# Nanobody design against human collagen alpha-1(II)

Target, from the human collagen alpha-1(II) chain: GSMAQEAGSCVQDGQRYNDKDVWKPEPCRICVCDTGTVLCDDIICEDVKDCLSPEIPFGECCPICPTDLATASG

Starting nanobody (numbered sequentially, not by an antibody scheme): QVQLVESGGGLVRTGGSLRLSCAASGSIGYNYDVKWYRQAPGLQREWIATIRSSGRTEYASSVEGRFTGSRENEETVYLYLNNLEPEDTAVYYCEVYIRALDLSYWGQGTQVTVSS

Computed backbone of the complex, before any changes:
């Protein structure tokens, strides 16, 4: 192509990411492209101990409390 | 990269209500907190509300009982501003905070003006 190569981009598992892009390779892991370096960490879940019906949404790692969310069909 | 769009500001009378929204795009799911701040003319920016990734909410004493935050879905958080007073006039900002990476993304702000 005729576009200049983006400085600070990253490649992980054959996927190209721009500088400052954020993605999740797995439900419990999150990564950022920091000036050409992929930095990842595990998602640490918060307690939802005051929640009547905690649930983990599809594709997610951590529980949420639906009673604190707008639960209309969304 | 995560992109933020704030909206919902405007001009309302004392006692009126507004709904602000903070829309975050990107492939981050629910894994962020939304924090709301406001900055009135001539004053320092102040924190007013946090809506955590779990849905748990916290409020500054100045707005507790009048403002309510809720997460609509993966991308959208609302802040309902009720019983507005002239002192609530400010630019309102949202911050998307990704705790696992200690990273923040900021919106451009939305103006709220409360007339007597």
């Amino acid at each position: 192509g005729s576009m200049a190569q983006e400085a600070g981009s990253c490649v992980q598992d054959g996927q190209r990411y721009n500088d400052k892009d954020v993605w999740k390779p797995e439900p419990c892991r999150i990564c950022v492209c920091d000036t050409g370096t992929v930095l990842c960490d595990d998602i640490i879940c918060e307690d939802v101990k005051d929640c009547l019906s905690p649930e983990i949404p599809f594709g997610e790692c951590c529980p949420i409390c639906p009673t604190d969310l707008a639960t209309a069909s969304g | 990269q995560v992109q933020l769009v704030e909206s919902g500001g405007g001009l309302v009378r004392t006692g009126g209500s507004l709904r602000l929204s903070c829309a975050a795009s990107g492939s981050i799911g629910y894994n962020y907190d939304v924090k709301w701040y406001r900055q009135a003319p001539g004053l320092q920016r102040e924190w007013i509300a946090t809506i955590r990734s779990s849905g748990r909410t916290e409020y500054a004493s100045s707005v507790e009982g009048r403002f309510t935050g809720s997460r609509e879905n993966e991308e959208t958080v609302y802040l309902y501003l009720n019983n507005l007073e002239p002192e609530d006039t400010a630019v309102y900002y949202c911050e998307v905070y990704i705790r696992a990476l200690d990273l923040s993304y900021w919106g451009q702000g939305t103006q709220v003006t409360v007339s007597s």

All structures and outcomes here were computed predictions, not laboratory measurements.

## 1. Positions 27, 52, 54 and 98

The first mutant changed binder Ser27 to Glu, Arg52 to Asp, Ser54 to Trp and Ile98 to Val. Predicted affinity decreased, so the starting nanobody remained the parent sequence, the best design so far. Arg52 had formed a salt bridge with target Glu46, and Ser54 a hydrogen bond. Asp52 put a like charge there instead, which Trp54's packing against target Glu46 and Val48 apparently could not offset. Val98 also lost contact with target Val22.

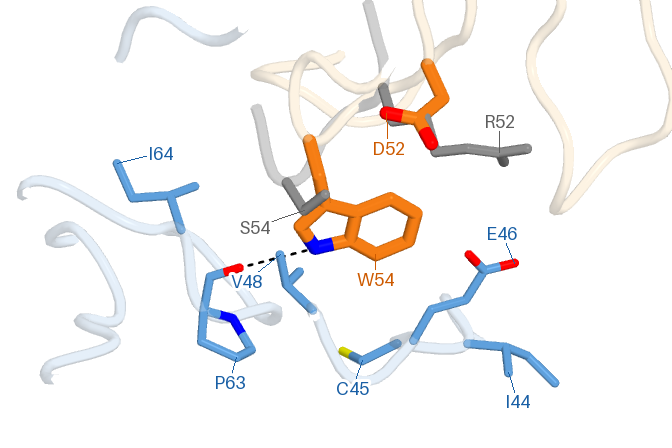
Ser54 to Trp and Arg52 to Asp near target Glu46 and Val48, with old side chains gray, new ones orange and target residues blue. Throughout, dashed lines are the polar contacts of just the one model drawn; the text counts only contacts that most of the models share.

## 2. Positions 29, 52, 101 and 103

Changing Gly29 to Lys, Arg52 to His, Leu101 to Lys and Leu103 to Val greatly reduced predicted binding. No reliable complex emerged. Leu101 had rested on target Ile30 and Val32, a nonpolar surface probably ill suited to lysine, and the mostly neutral histidine would hardly replace Arg52's salt bridge.

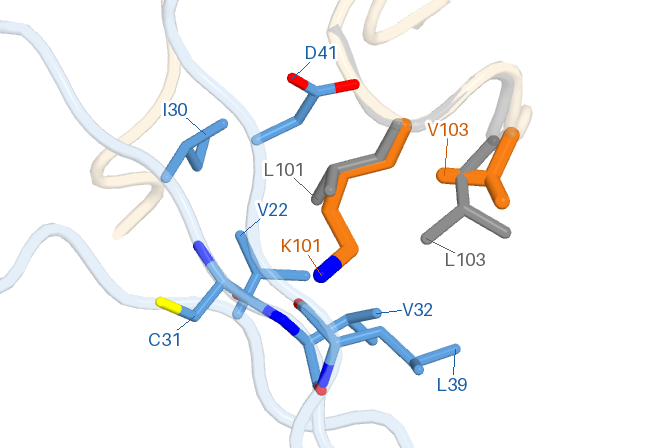
Leu101 to Lys and Leu103 to Val, overlaid on the parent pose near target Ile30 and Val32.

## 3. Positions 53 and 98–100

With Ser53 to Met, Ile98 to Leu, Arg99 to Tyr and Ala100 to Gln, predicted affinity decreased. Met53 and Gln100 added packing against target Cys62 and Ile30, respectively. Position 99, however, traded its salt bridge with target Glu46 for a hydrogen bond to the backbone of target Ile44, possibly a poor exchange.

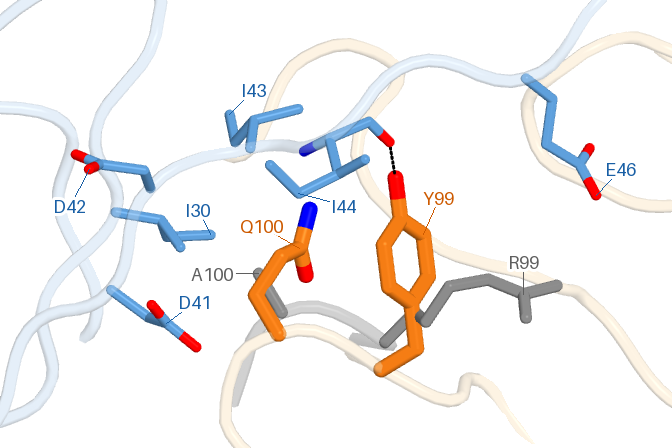
Ala100 to Gln and Arg99 to Tyr near target Ile30, Ile43, Ile44 and Glu46.

## 4. Positions 31 and 103

The replacements Asn31 to Asp and Leu103 to Ser reduced predicted binding. Asp31 gained a salt bridge with target Lys24 but set a negative charge beside target Glu60, Asn31's former hydrogen-bond partner. The small, polar Ser103 lost the packing against target Val32. Either change could have been responsible.

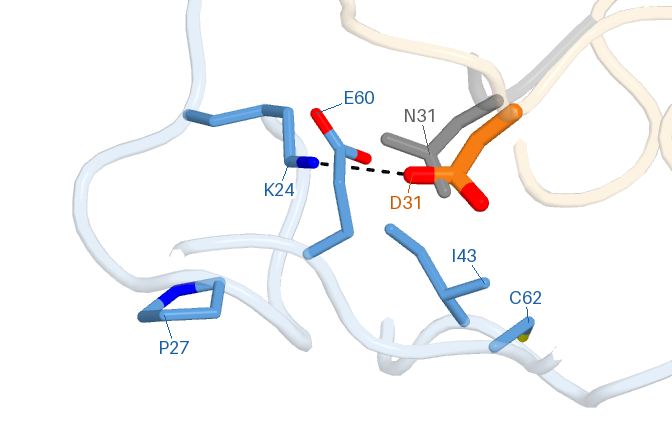
Asn31 to Asp near target Lys24, Ile43 and Glu60.

## 5. Positions 29, 31, 52 and 56

This mutant combined Gly29 to Ala, Asn31 to Val, Arg52 to Lys and Arg56 to Tyr, and predicted affinity decreased. Lys52 preserved the salt bridge, and Val31 lay against target Lys24 and Ile30. The cost may have come from lost hydrogen bonds: those of Asn31 and Tyr30 to target Glu60, and of Ser54 to target Glu46.

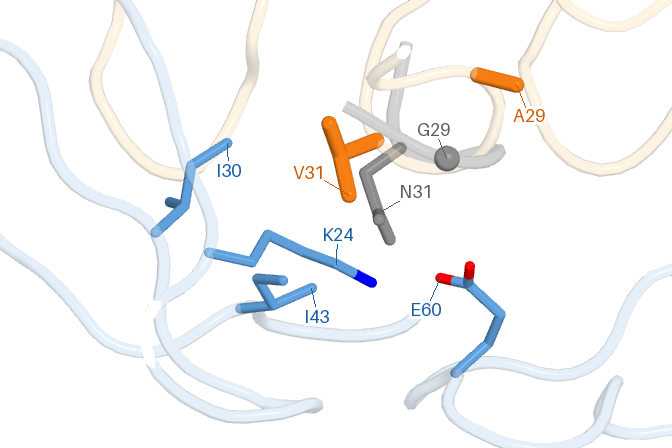
Asn31 to Val and Gly29 to Ala near target Lys24, Ile30 and Glu60.

## 6. Positions 30 and 103

Tyr30 to Val and Leu103 to Tyr left predicted binding about unchanged, and neither was kept. Val30 gave up the ring's contacts with target Pro57 and Ile64 and only grazed target Glu60. Tyr103 still covered target Val32 and also reached target Asp34, so loss and gain may have cancelled.

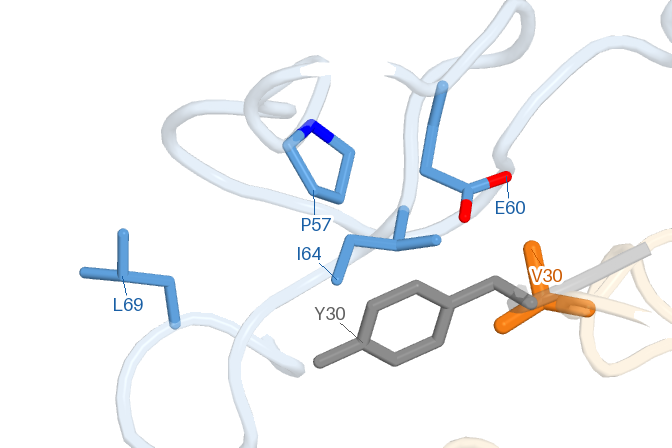
Tyr30 to Val near target Pro57, Glu60 and Ile64.

## 7. Positions 98 and 99

After Ile98 to Ser and Arg99 to Lys, predicted affinity decreased sharply. The binder could not be placed with confidence. Serine removed a hydrophobic partner of target Val22, while lysine, though still positive, may have matched target Glu46 less well than arginine's broad guanidinium group.

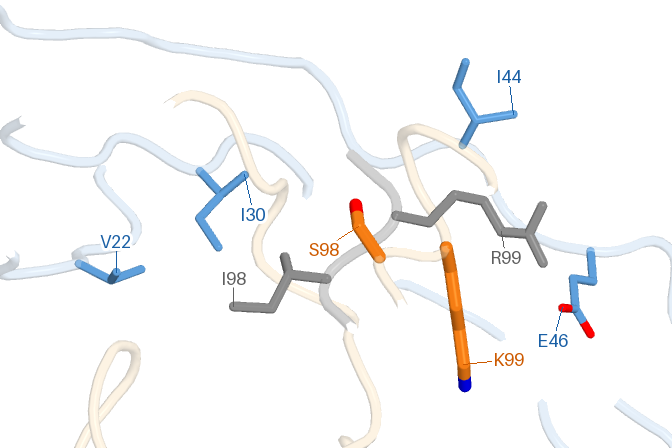
Arg99 to Lys and Ile98 to Ser near target Val22 and Glu46.

## 8. Positions 28–31

CDR1 received Ile28 to Asp, Gly29 to Tyr, Tyr30 to Lys and Asn31 to Thr. Predicted binding was greatly reduced, with no dependable structure to inspect. Charged residues had replaced side chains lying against target Val22, Pro57 and Ile64, plausibly a mismatch for those nonpolar surfaces.

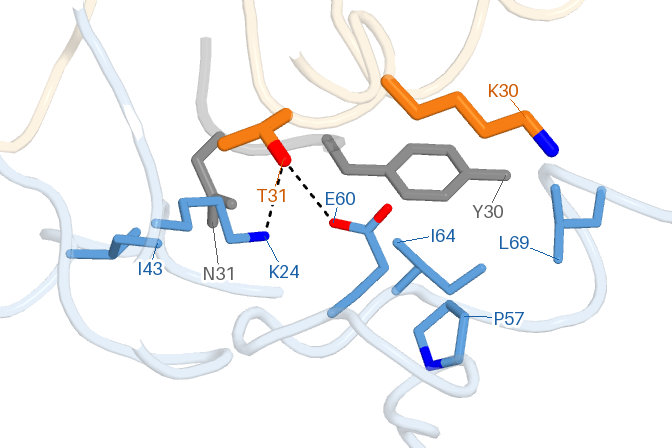
Asn31 to Thr and Tyr30 to Lys near target Ile43, Pro57, Glu60 and Ile64.

## 9. Positions 30, 53, 54 and 101

Tyr30 to Thr, Ser53 to Ile, Ser54 to Asn and Leu101 to Tyr brought a large decrease in predicted affinity. The binding geometry was uncertain. Contacts with target Pro57, Glu46 and Val32 were all at stake, so no single cause could be assigned.

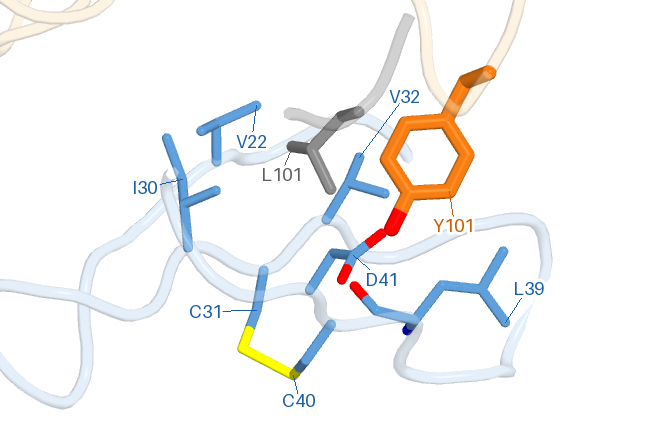
Leu101 to Tyr, overlaid on the parent pose near target Ile30, Val32 and Leu39.

## 10. Positions 29 and 55

Two replacements, Gly29 to Arg and Gly55 to Glu, strongly reduced predicted binding and left no credible complex. The glycines had only brushed target Glu60 and Asp68, so lost contacts did not explain it. The loops may have lacked room for these long side chains.

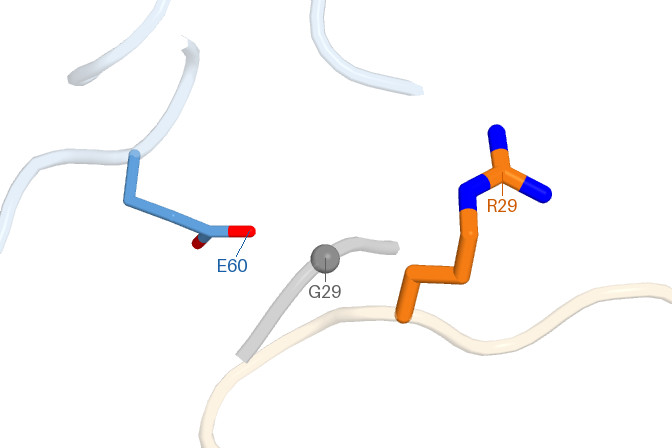
Gly29 to Arg near target Glu60.

## 11. Positions 28 and 100

With Ile28 to Asn and Ala100 to Phe, predicted affinity decreased steeply. No trustworthy arrangement was found. Polar asparagine was probably a poorer partner for target Val22, and a phenyl ring may not have fitted where alanine's methyl group had met target Ile43.

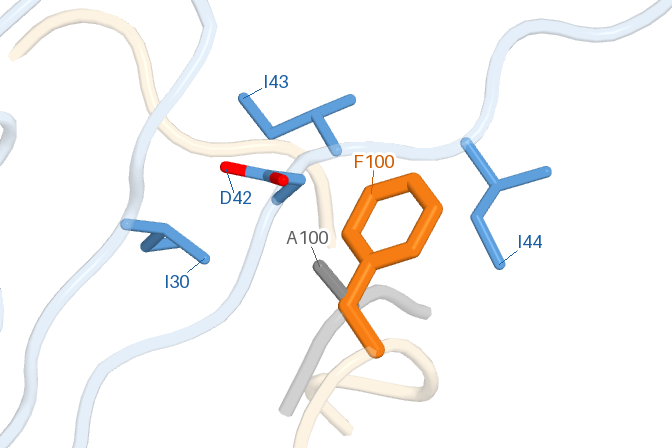
Ala100 to Phe near target Ile30 and Ile43.

## 12. Positions 27, 28, 52 and 101

The mutant carrying Ser27 to Tyr, Ile28 to Val, Arg52 to Tyr and Leu101 to Phe showed reduced predicted binding. Phe101 kept leucine's contacts and added target Cys31, Leu39 and Cys40. Yet target Glu46 lost its bonds to binder positions 52 and 54, and binder Ile98 and Ala100 lost their packing. Broader contact at one spot apparently did not compensate.

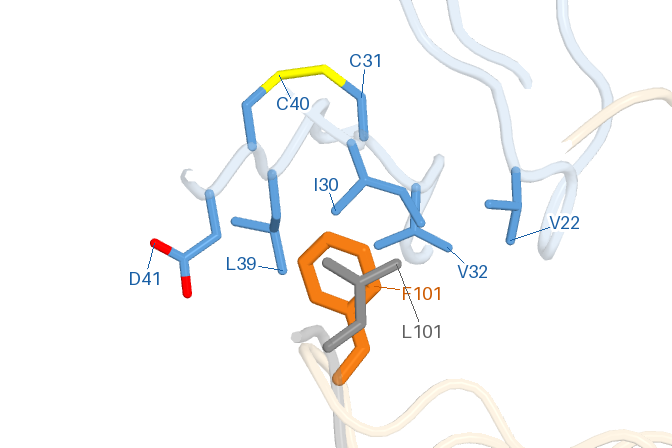
Leu101 to Phe near target Ile30, Cys31, Val32, Leu39 and Cys40.

## 13. Positions 28, 31, 54 and 105

With Ile28 to Pro, Asn31 to Asp, Ser54 to Thr and Tyr105 to Trp, predicted affinity increased, and this mutant became the parent sequence. Pro28 extended the packing from target Val22 to target Lys24 and Ile30. Asp31 again paired with target Lys24, despite nearby target Glu60. Thr54 exchanged the hydrogen bond to target Glu46 for a backbone bond with target Cys65 and packing against target Val48, which its extra methyl group may have favored. Trp105 stayed on target Val22 but lost tyrosine's bond to the backbone of target Lys20. No replacement could be credited alone.

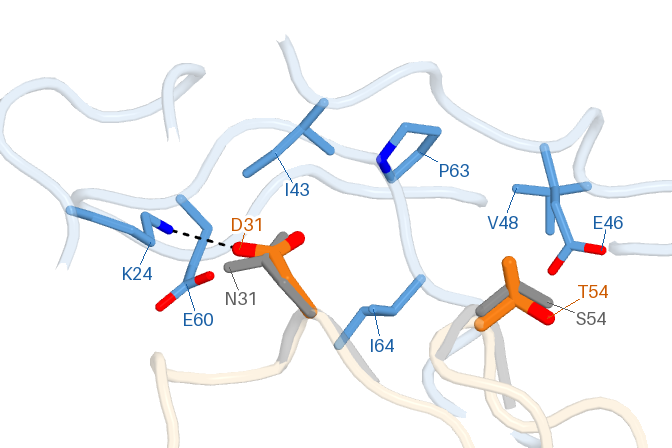
Ser54 to Thr and Asn31 to Asp near target Lys24, Glu46, Val48 and Glu60.

## 14. Positions 29 and 101

In the new parent sequence, Gly29 to Asn and Leu101 to Arg greatly reduced predicted binding. The complex could not be modelled reliably. As in mutant 2, a charge replaced the leucine facing target Ile30 and Val32, a likely mismatch, although binder Gly29 changed both times too.

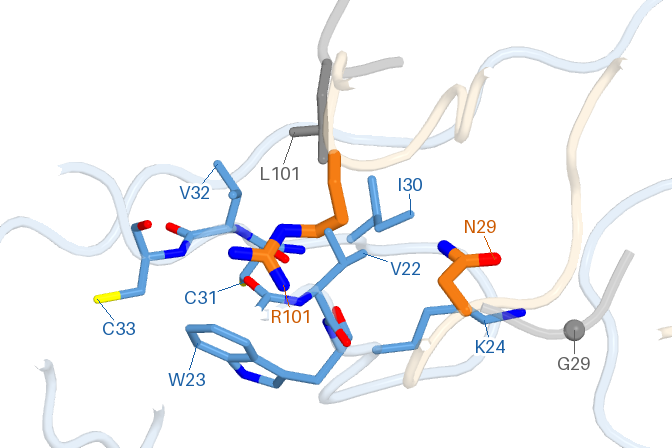
Leu101 to Arg and Gly29 to Asn, overlaid on the parent pose near target Val22, Ile30 and Val32.

## 15. Positions 28 and 34

After Pro28 to Ile and Val34 to Thr, predicted binding was essentially unchanged, and the parent sequence stayed. Ile28 held target Val22 without proline's additional contacts, while binder Ile98 picked up target Ile30. Position 34 made no lasting contact either way. Proline therefore seemed dispensable for the earlier gain.

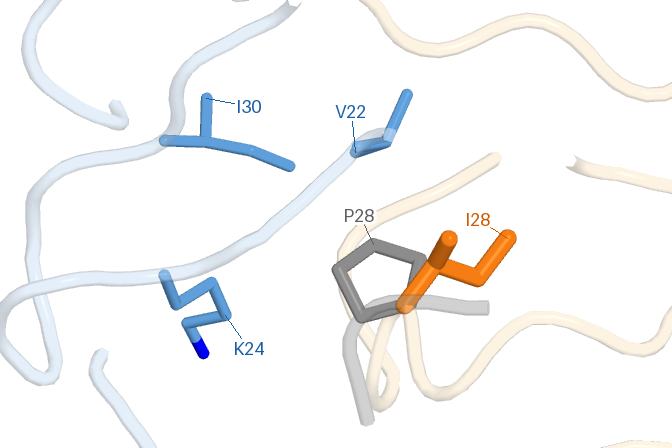
Pro28 to Ile near target Val22, Lys24 and Ile30.

## 16. Positions 26, 28, 29 and 55

Together, Gly26 to Pro, Pro28 to Ile, Gly29 to Leu and Gly55 to Val sharply decreased predicted affinity. None of the glycines' successors engaged the target steadily. The backbone bond to target Cys65 shifted from Thr54 to Ser53, and Tyr30 lost its packing against target Pro57 and its bond to target Glu60. Since Ile28 had just been tolerated, removing the glycines probably distorted the loops.

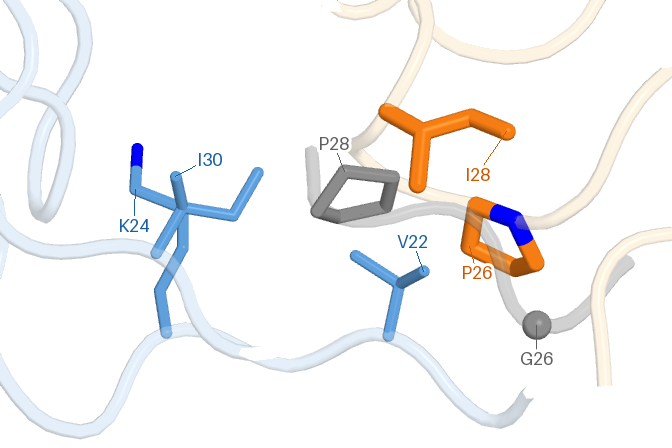
Pro28 to Ile and Gly26 to Pro near target Val22, Lys24 and Ile30.

## 17. Positions 29, 52, 53 and 98

This mutant carried Gly29 to Asp, Arg52 to Met, Ser53 to Ala and Ile98 to Val. Predicted binding was severely reduced, and the binder's placement was unresolved. Methionine could not form a salt bridge with target Glu46, and Asp29 may have repelled target Glu60.

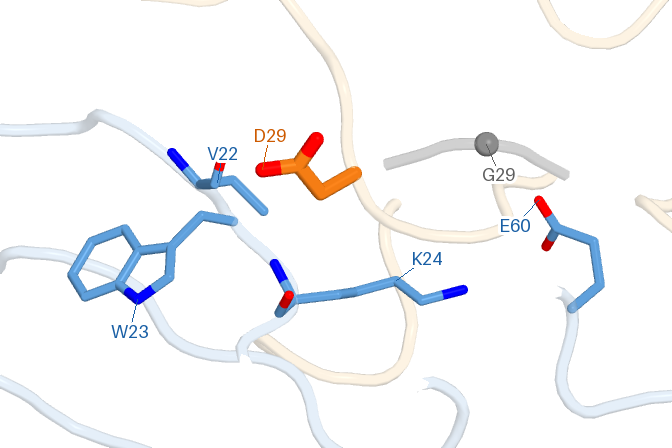
Gly29 to Asp, overlaid on the parent pose near target Lys24 and Glu60.

## 18. Positions 53 and 55

Changing Ser53 to Gly and Gly55 to Glu decreased predicted affinity. Gly53 lost serine's faint contacts, Glu55 lay against the like-charged target Glu46, and Thr54's backbone bond with target Cys65 disappeared. Repulsion may have displaced CDR2.

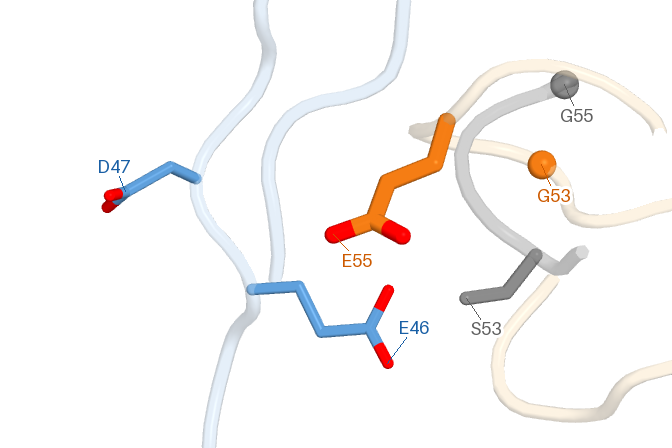
Gly55 to Glu and Ser53 to Gly near target Glu46 and Asp47, with the parent overlaid on the mutant's pose.

## 19. Positions 55 and 57

Gly55 to Asn and Thr57 to Ala improved predicted binding, and both were kept. Where glycine had only skimmed target Asp68 and Leu69, the neutral, polar Asn55 hydrogen-bonded to target Thr67 and the backbone of target Cys65. Position 57 had no stable contact before or after. The new bonds offered a plausible explanation, but the two replacements were never separated.

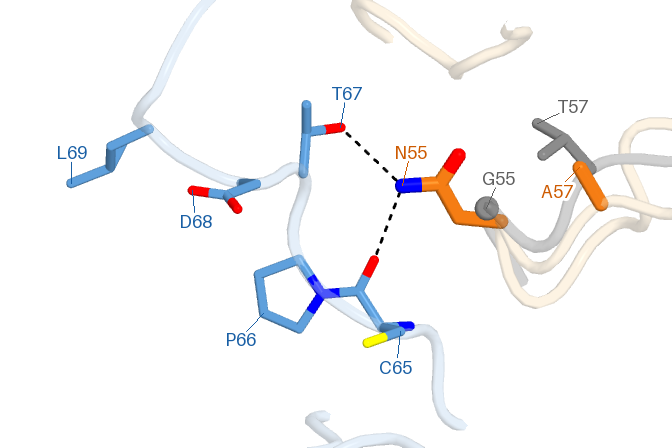
Gly55 to Asn and Thr57 to Ala near target Cys65, Pro66 and Thr67.

## What the predictions favored

Mutant 19 was the best design overall: QVQLVESGGGLVRTGGSLRLSCAASGSPGYDYDVKWYRQAPGLQREWIATIRSTNRAEYASSVEGRFTGSRENEETVYLYLNNLEPEDTAVYYCEVYIRALDLSWWGQGTQVTVSS

It carried Ile28 to Pro, Asn31 to Asp, Ser54 to Thr, Gly55 to Asn, Thr57 to Ala and Tyr105 to Trp. Predicted binding was greatly improved over the start, with moderate confidence in the modelled interface.

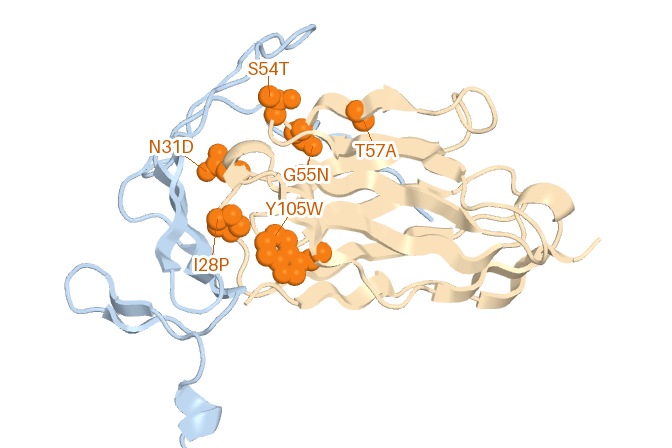
The final complex, with the target pale blue, the binder pale orange and side chains that differ from the start as orange spheres.

The predictions favored arginines at binder positions 52 and 99, both paired with target Glu46. The target's nonpolar patch of Val22, Ile30, Val32 and Ile43 suited hydrophobic binder residues: Pro or Ile at 28, Ile98, a small Ala100, Leu101, Leu or Tyr at 103, and an aromatic ring at 105. Binder Asp31 supplied a partner for target Lys24, while neutral, polar Thr54 and Asn55 bonded to the backbone of target Cys65.

The predictions disfavored acidic side chains at binder positions 52 and 55, positive charge at 101, bulk at 100, polar residues at 28 or 98, and every tested replacement of Gly29. Because replacements always came in groups, each of these preferences remained an inference.